The target is a calcium-binding protein from an unclassified Hyphomicrobium, possibly a single domain of it. The site spans helices and loops from both ends of its chain, and mixes charged side chains with hydrophobic ones.

Target sequence: MLDTDNDATVDLAEAKQAGAAVFDRLDSDKDGTLNVDELSGRLTKEEIEAGNPGHKDNLTRDQYLAIVDLRFKGVDSSHDQKLDIQELSSPSGESLVKLIVYRILI

The binder is a nanobody of 118 residues, which starts as: QVQLVQSGGGLVQAGGSLRLSCAASVRIESALLVGWYRQAPGKQRELVADIDIFGRINYADSGKGRFTISRDNAKNTVYLQMNRLKPEDTAVYYCHALRLGKKLYEAWGQGTQVTVSS

Structure prediction before any mutation:
Amino acid sequence: MLDTDNDATVDLAEAKQAGAAVFDRLDSDKDGTLNVDELSGRLTKEEIEAGNPGHKDNLTRDQYLAIVDLRFKGVDSSHDQKLDIQELSSPSGESLVKLIVYRILI
Amino acid sequence: QVQLVQSGGGLVQAGGSLRLSCAASVRIESALLVGWYRQAPGKQRELVADIDIFGRINYADSGKGRFTISRDNAKNTVYLQMNRLKPEDTAVYYCHALRLGKKLYEAWGQGTQVTVSS
Repeated sequence: MLDTDNDATVDLAEAKQAGAAVFDRLDSDKDGTLNVDELSGRLTKEEIEAGNPGHKDNLTRDQYLAIVDLRFKGVDSSHDQKLDIQELSSPSGESLVKLIVYRILI
Repeated sequence: QVQLVQSGGGLVQAGGSLRLSCAASVRIESALLVGWYRQAPGKQRELVADIDIFGRINYADSGKGRFTISRDNAKNTVYLQMNRLKPEDTAVYYCHALRLGKKLYEAWGQGTQVTVSS
């Protein structure tokens, strides 16, 4: 029996929880930050620097989640604080999915 | 509950080919990530290949050029075609999916043994 995807959504709290899990998996030394190399394929150096002014090459957990929050709101075209599969599969959704889905890149 | 049912493994001589199949109980085209991992005895589970919801494919170096991941949405199945197999490809292969259902969750197939004899 196939499950339908029409009812499936993710809300902001779930997106931030998923993003936190990704951060924690990437933070292998548990120092509370991710650098450019650890974030490769998910955020560019420029995006990391924008997310942490004054620290050019890393993000704290809270700064990472602030980016998740911002991207979620930018994808939420329906403004119902929930993203469905169509919104997540959009071009703007890709930038969010990179932060909340753990994937071994390259 | 998502179920991933694997088939297609077995014993093959080096240089041979196998195709692994993974049939899902949910629509595969809406999985955020679907792919294949393997685990050889005494080693950690490692990525082999995956496809994301955007159709982008990632191959691990160990199988690049020899392995091809694909999906058939009509059959709700993902495949791993393995060509020019080597003894070092011997492992249990696992299908994996990250799905959006009522919430975000992972599912794993039961595992399929692939044994490549020299």

Residues are numbered sequentially along each chain, not by an antibody scheme. All structures and binding effects here are computed, and none is measured. Each variant is compared with the reference, the best design so far.

## R99L/L100Q in CDR3

Is the R99L/L100Q variant predicted to gain or lose affinity? It is predicted to lose affinity.

In the reference, binder Arg99 forms a salt bridge with target Asp5, and binder Leu100 lies against target Ala8, Thr9, Val10 and Ile85. The variant cannot be placed reliably on the target. Removing the charge or putting a polar amide on a largely hydrophobic patch could each be responsible.

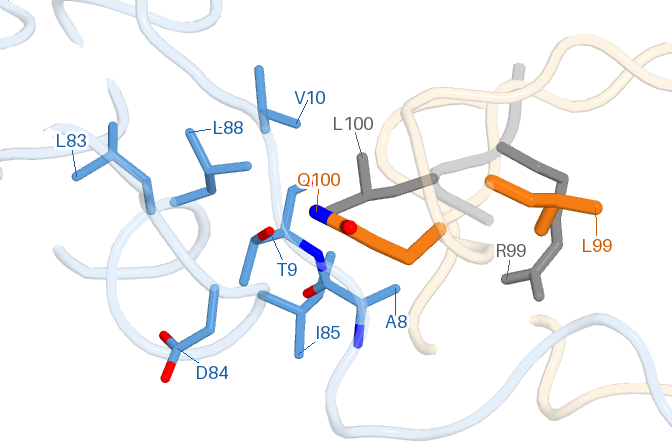
R99L/L100Q near target Ala8, Val10 and Ile85, with old side chains in gray, new ones in orange and target residues in blue. Throughout, dashed lines are the polar contacts of just the one model drawn; some don't hold up in repeat predictions, and the text doesn't count them.

## L32F in CDR1

Is L32F worth making? Probably not, as binding is predicted to fall.

Binder Leu32 rests on target Val101. With phenylalanine, no dependable binding arrangement emerges. Both side chains are hydrophobic, so the larger, rigid ring may simply not fit.

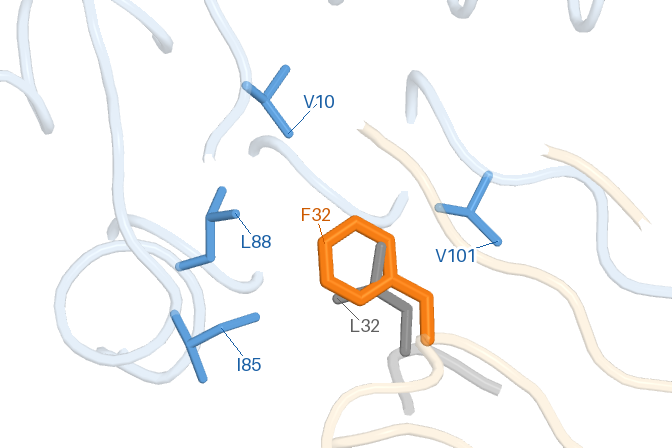
L32F with target Val10, Ile85, Leu88 and Val101.

## G101T/Y105N in CDR3

If G101T/Y105N were built, would it beat the reference? Probably not; it is expected to fall short.

Binder Gly101 only grazes target Ala8 and Thr9, and binder Tyr105 has no lasting contact with the target. The variant's placement is uncertain, and these sparse contacts do not explain why. Either change might disturb the shape of the loop.

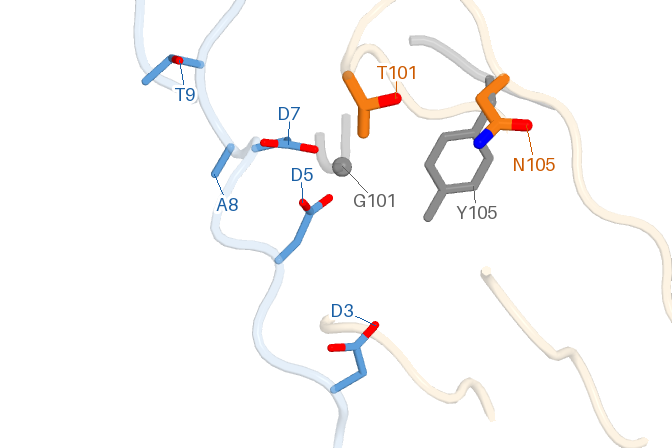
G101T/Y105N with target Asp7, Ala8 and Thr9.

## V26F/S30L in CDR1

Does the prediction show V26F/S30L gaining or losing affinity? It shows a gain, and this variant becomes the reference.

Binder Val26 sits against target Asp3, whereas Phe26 only brushes target Leu2. Binder Leu30 keeps serine's contact with target Ile85 and offers it more hydrophobic surface. CDR3 also engages further: binder Leu100 reaches target Leu88, binder Leu104 meets target Val10, and binder Gly101 forms a backbone-to-backbone hydrogen bond with target Thr9. Leucine is a natural partner for isoleucine, but neither change can be credited alone.

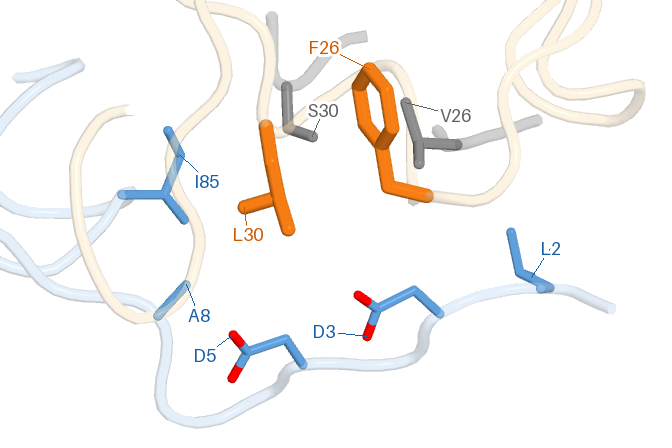
V26F/S30L with target Leu2, Asp3 and Ile85.

## L33R/R56K in CDR1 and CDR2

Would L33R/R56K be worthwhile? Probably not, since a large drop in binding is predicted.

Binder Leu33 presses against target Val101 and Arg103. Binder Arg56 pairs with target Glu94, lies near the like charge of target Lys98, and hydrogen-bonds through its backbone to target Arg103. The variant has no trustworthy placement. Lysine preserves the charge at 56, while arginine at 33 would bring a positive charge beside target Arg103. That makes L33R the likelier cause, though the pair cannot prove it.

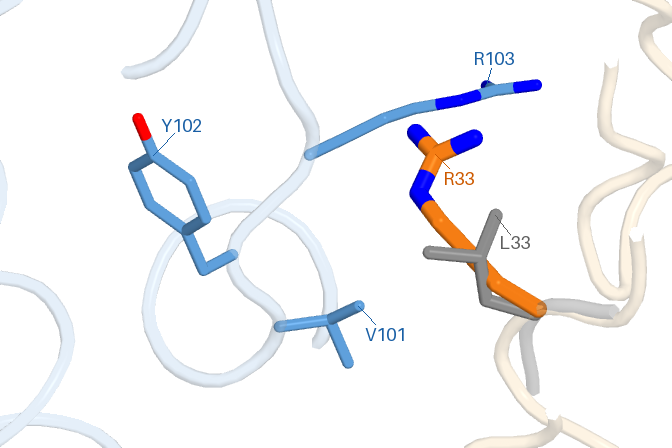
L33R with target Val101, Tyr102 and Arg103, the variant laid onto the earlier design's pose.

## F54A/G101L in CDR2 and CDR3

Would F54A/G101L outperform the reference? Probably not; its predicted binding is weaker.

The ring of binder Phe54 covers target Ser89, Glu94 and Val97, but alanine reaches only Ser89. Binder Leu101 lacks glycine's backbone bond to target Thr9 and just skims target Asp3 and Thr4. Binder Arg56 settles against target Glu94, while binder Leu100 lets go of target Leu88. Both changes give something up, so either may contribute.

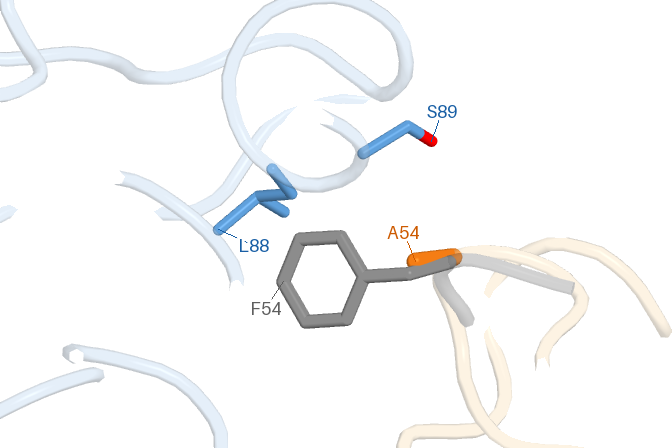
F54A with target Leu88 and Ser89, the old binder laid onto the new pose.

## F54I in CDR2

Should we expect F54I to raise or lower affinity? The prediction is that it lowers it.

Binder Ile54 retains the ring's partners, target Ser89, Glu94 and Val97, and adds target Leu88. However, the binder shifts. Its Leu98 leaves target Val101, and its Leu100 trades target Ala8 and Thr9 for Glu14. The broad aromatic ring may seat the whole binder in a way that smaller aliphatic side chains do not.

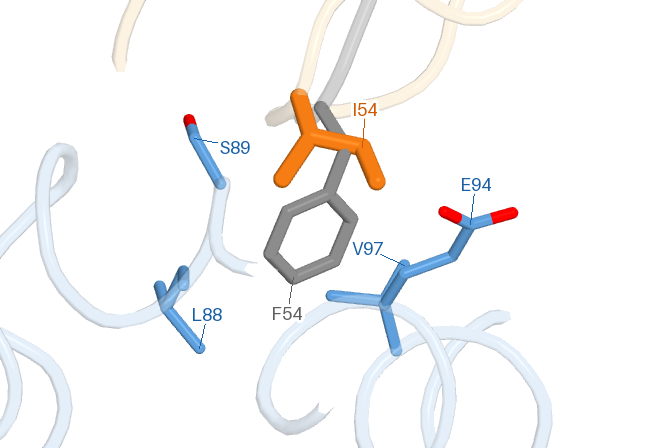
F54I with target Leu88, Ser89, Glu94 and Val97, the old binder laid onto the new pose.

## L33T in CDR1

Is there a case for L33T? Probably not, because binding is predicted to fall sharply.

Threonine is shorter and more polar than binder Leu33, which contacts target Val101 and Arg103, and the modelling finds no convincing complex. Taken with the arginine variant, this suggests that the position needs leucine's hydrophobic bulk.

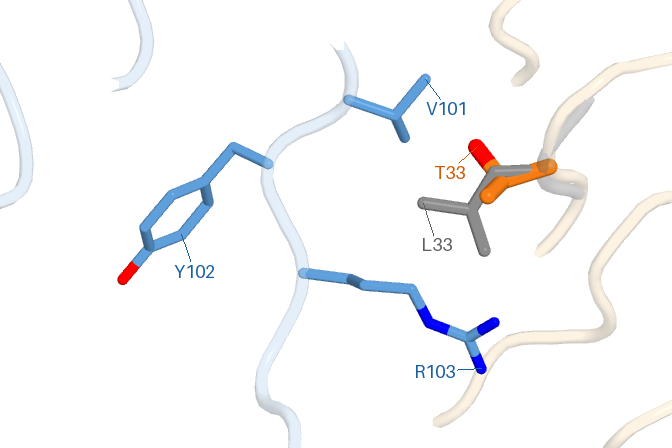
L33T with target Val101, Tyr102 and Arg103.

## K102R/K103G in CDR3

Assuming K102R/K103G were made, would it bind better than the reference? Most likely, yes, and by a wide predicted margin. It becomes the new reference.

Both binder lysines make only glancing contact with target Thr9 and Glu14. Now binder Arg102 forms a salt bridge with target Asp7, and the backbone of binder Gly103 hydrogen-bonds to that of target Thr9. Binder Leu100 adds target Asp84, binder Arg99 switches from target Asp3 to Asp5, and binder Ile53 loses target Ile85. Glycine's flexibility may let the backbones approach, although this variant cannot separate that effect from the new salt bridge.

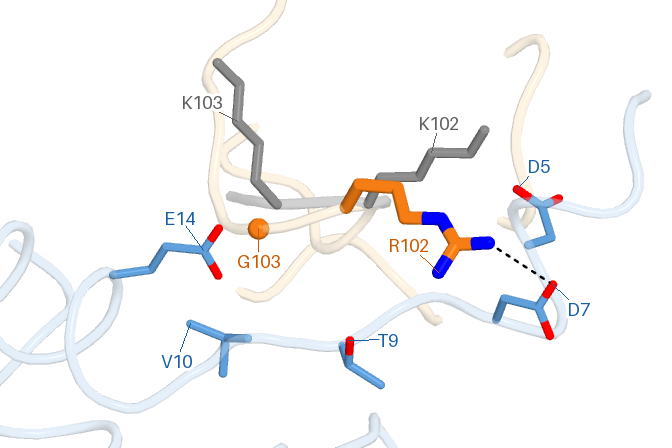
K102R/K103G with target Asp7, Thr9 and Glu14.

## L98F in CDR3

Does L98F add or cost affinity in the prediction? It adds predicted affinity and is carried forward into the reference.

Like leucine, binder Phe98 lies on target Val101, and its larger ring plausibly fills the space better. Binder Tyr37, in the framework, now meets target Ile104, and binder Glu106 forms a salt bridge with target Arg25. The bridge from binder Arg99 to target Asp5 disappears, so it seems dispensable here.

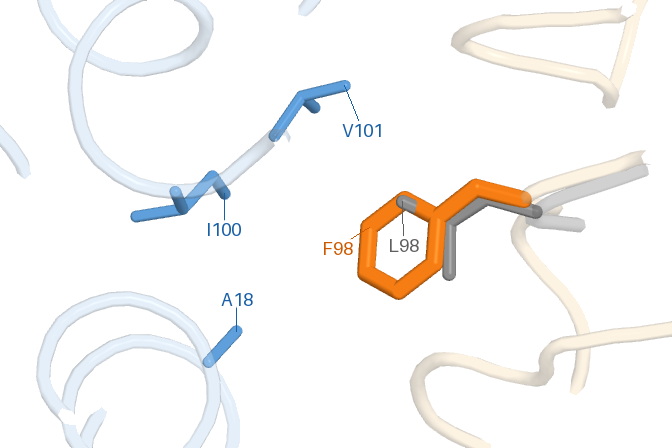
L98F with target Ala18, Ile100 and Val101.

## L100Y in CDR3

Is L100Y a change worth having? Probably not; a steep loss of binding is expected.

Binder Tyr100 keeps leucine's contacts with target Ala8, Thr9, Val10, Ile85 and Leu88, drops Asp84, and hydrogen-bonds to the backbone of Ile85. The backbone of binder Gly103 also bonds to target Glu14. But binder Arg27 and Leu30 both lose target Asp5. The bulky ring may displace CDR1, at a cost the new bonds do not repay.

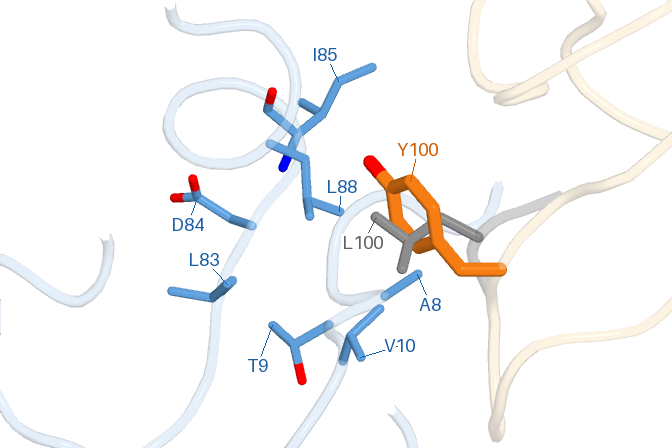
L100Y with target Ala8, Val10, Asp84, Ile85 and Leu88.

## L30R/F98Q in CDR1 and CDR3

If L30R/F98Q were built, would it overtake the reference? Probably not; it is predicted to fall far short.

Binder Leu30 lies against target Asp5, Ala8 and Ile85, whereas arginine leaves them and hydrogen-bonds to target Asn6. Binder Gln98 stays on target Val101 and bonds to the backbone of target Tyr102. Binder Arg27 loses its backbone bond to target Asp5, and binder Arg102 its bridge to target Asp7. The new polar contacts seem a poor exchange for hydrophobic packing, though each change's share is unknown.

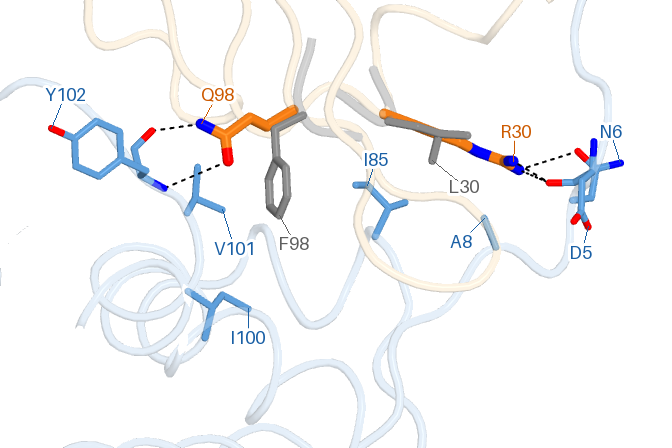
L30R/F98Q with target Asn6, Ile85, Val101 and Tyr102.

## F26K/G103E in CDR1 and CDR3

Is F26K/G103E modelled as gaining or losing affinity? It loses a great deal of predicted affinity.

At binder position 26, both phenylalanine and lysine hardly reach target Asp5. Binder Glu103 gives up glycine's backbone bond to target Thr9 and puts a negative charge near target Glu14. Binder Leu30, Tyr37 and Leu100 also shed contacts. Repulsion and the missing bond point toward G103E, but it is not tested alone.

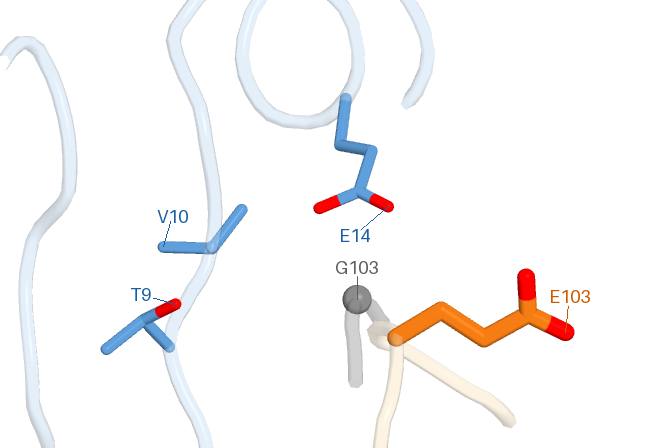
G103E with target Thr9, Val10 and Glu14.

## R102Q in CDR3

Is R102Q worth adopting? Not for binding, where little or no change is expected, so the reference keeps arginine.

Binder Arg102 lies against target Asp7 and forms a salt bridge with it. Glutamine loses both interactions and only brushes target Thr9 and Glu14. The bridge therefore appears to contribute little, which suggests that Gly103 supplies much of the earlier K102R/K103G gain.

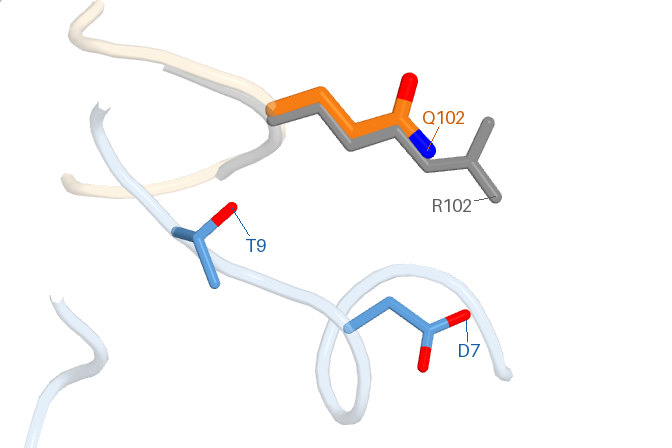
R102Q with target Asp7 and Thr9.

## L100I/L104M in CDR3

Would L100I/L104M bind more tightly than the reference? Probably not; the prediction puts it behind.

Binder Ile100 keeps target Ala8, Val10, Ile85 and Leu88 but loses Thr9 and Asp84. Binder Met104 extends beyond leucine's partner, target Val10, to target Ala18 and Ile100. Meanwhile binder Tyr37 leaves target Ile104, and the bridges to target Asp7 and Arg25 vanish. Both changes preserve hydrophobicity, so shape is the likely issue.

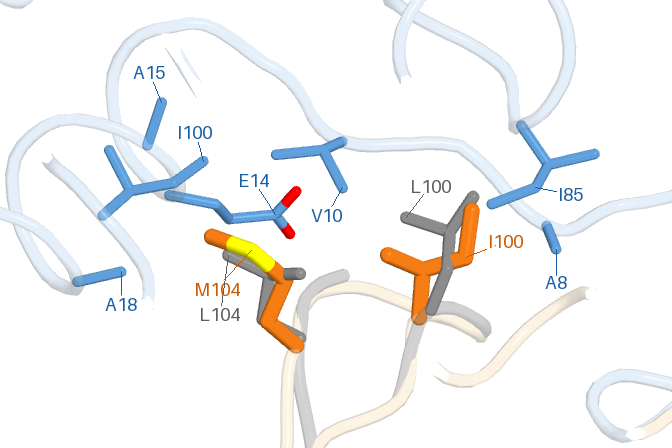
L100I/L104M with target Val10, Ala18, Ile85 and Ile100.

## L104M in CDR3

On its own, is L104M predicted to gain or lose affinity? It is predicted to lose affinity.

Binder Met104 again adds target Ile100 to Val10. As in the paired variant, binder Leu32 gains target Leu88 and binder Asn58 bonds to the backbone of target Ile104, while binder Tyr37 loses Ile104 and binder Arg102 loses target Asp7. The longer side chain may reseat the binder slightly. Since L104M is enough to cause a predicted loss, the effect of L100I remains unresolved.

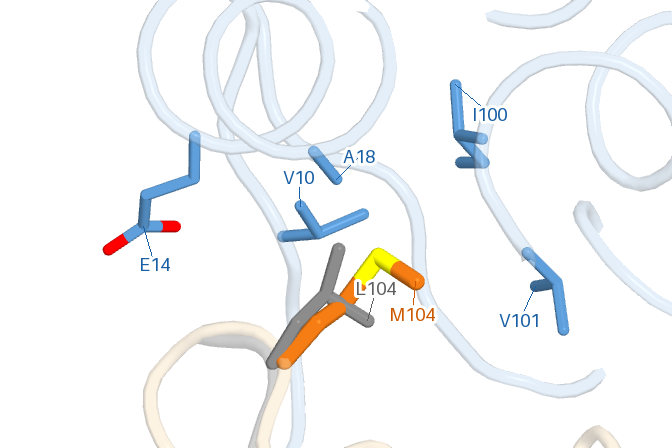
L104M with target Val10 and Ile100.

## The design and its target

The best design carries V26F/S30L/L98F/K102R/K103G. It is predicted to bind far better than the starting nanobody, with a confidently modelled interface.

Its sequence is: QVQLVQSGGGLVQAGGSLRLSCAASFRIELALLVGWYRQAPGKQRELVADIDIFGRINYADSGKGRFTISRDNAKNTVYLQMNRLKPEDTAVYYCHAFRLGRGLYEAWGQGTQVTVSS

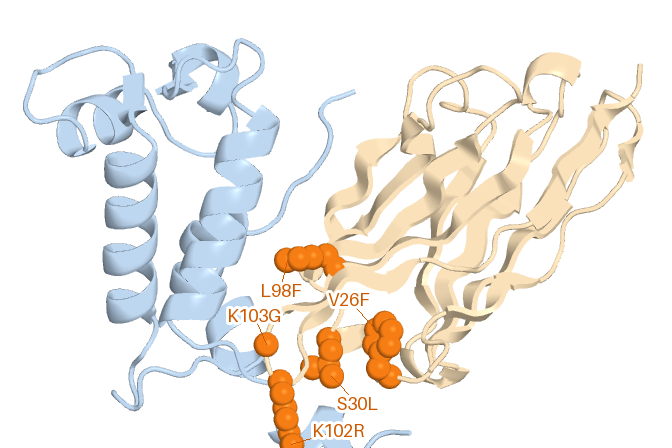
The final complex, with the target in pale blue, the binder in pale orange and side chains that differ from the start as orange spheres.

The predictions favor closely fitted hydrophobic side chains on two parts of the target. Around target Val101, they favor binder Leu32, Leu33 and Phe98, with binder Phe54 on the nearby Ser89, Glu94 and Val97. Around target Ala8, Val10, Ile85 and Leu88, they favor binder Leu100 and Leu104, and probably Leu30.

They also favor glycines at binder positions 101 and 103, whose backbones bond to target Thr9, although that evidence comes from paired changes. Binder Asp50 and Asp52 pair with target Arg103 in both the starting and final designs, but are never varied. Binder position 102 tolerates losing its charge.

The predictions argue against aromatic rings at binder positions 32 and 100, a polar residue at 33, a smaller side chain at 54 and methionine at 104. Like charges beside target Glu14 or Arg103 are probably best avoided too. On this target, a side chain that preserves the fit of the whole interface tends to fare better in prediction than one that merely adds a contact.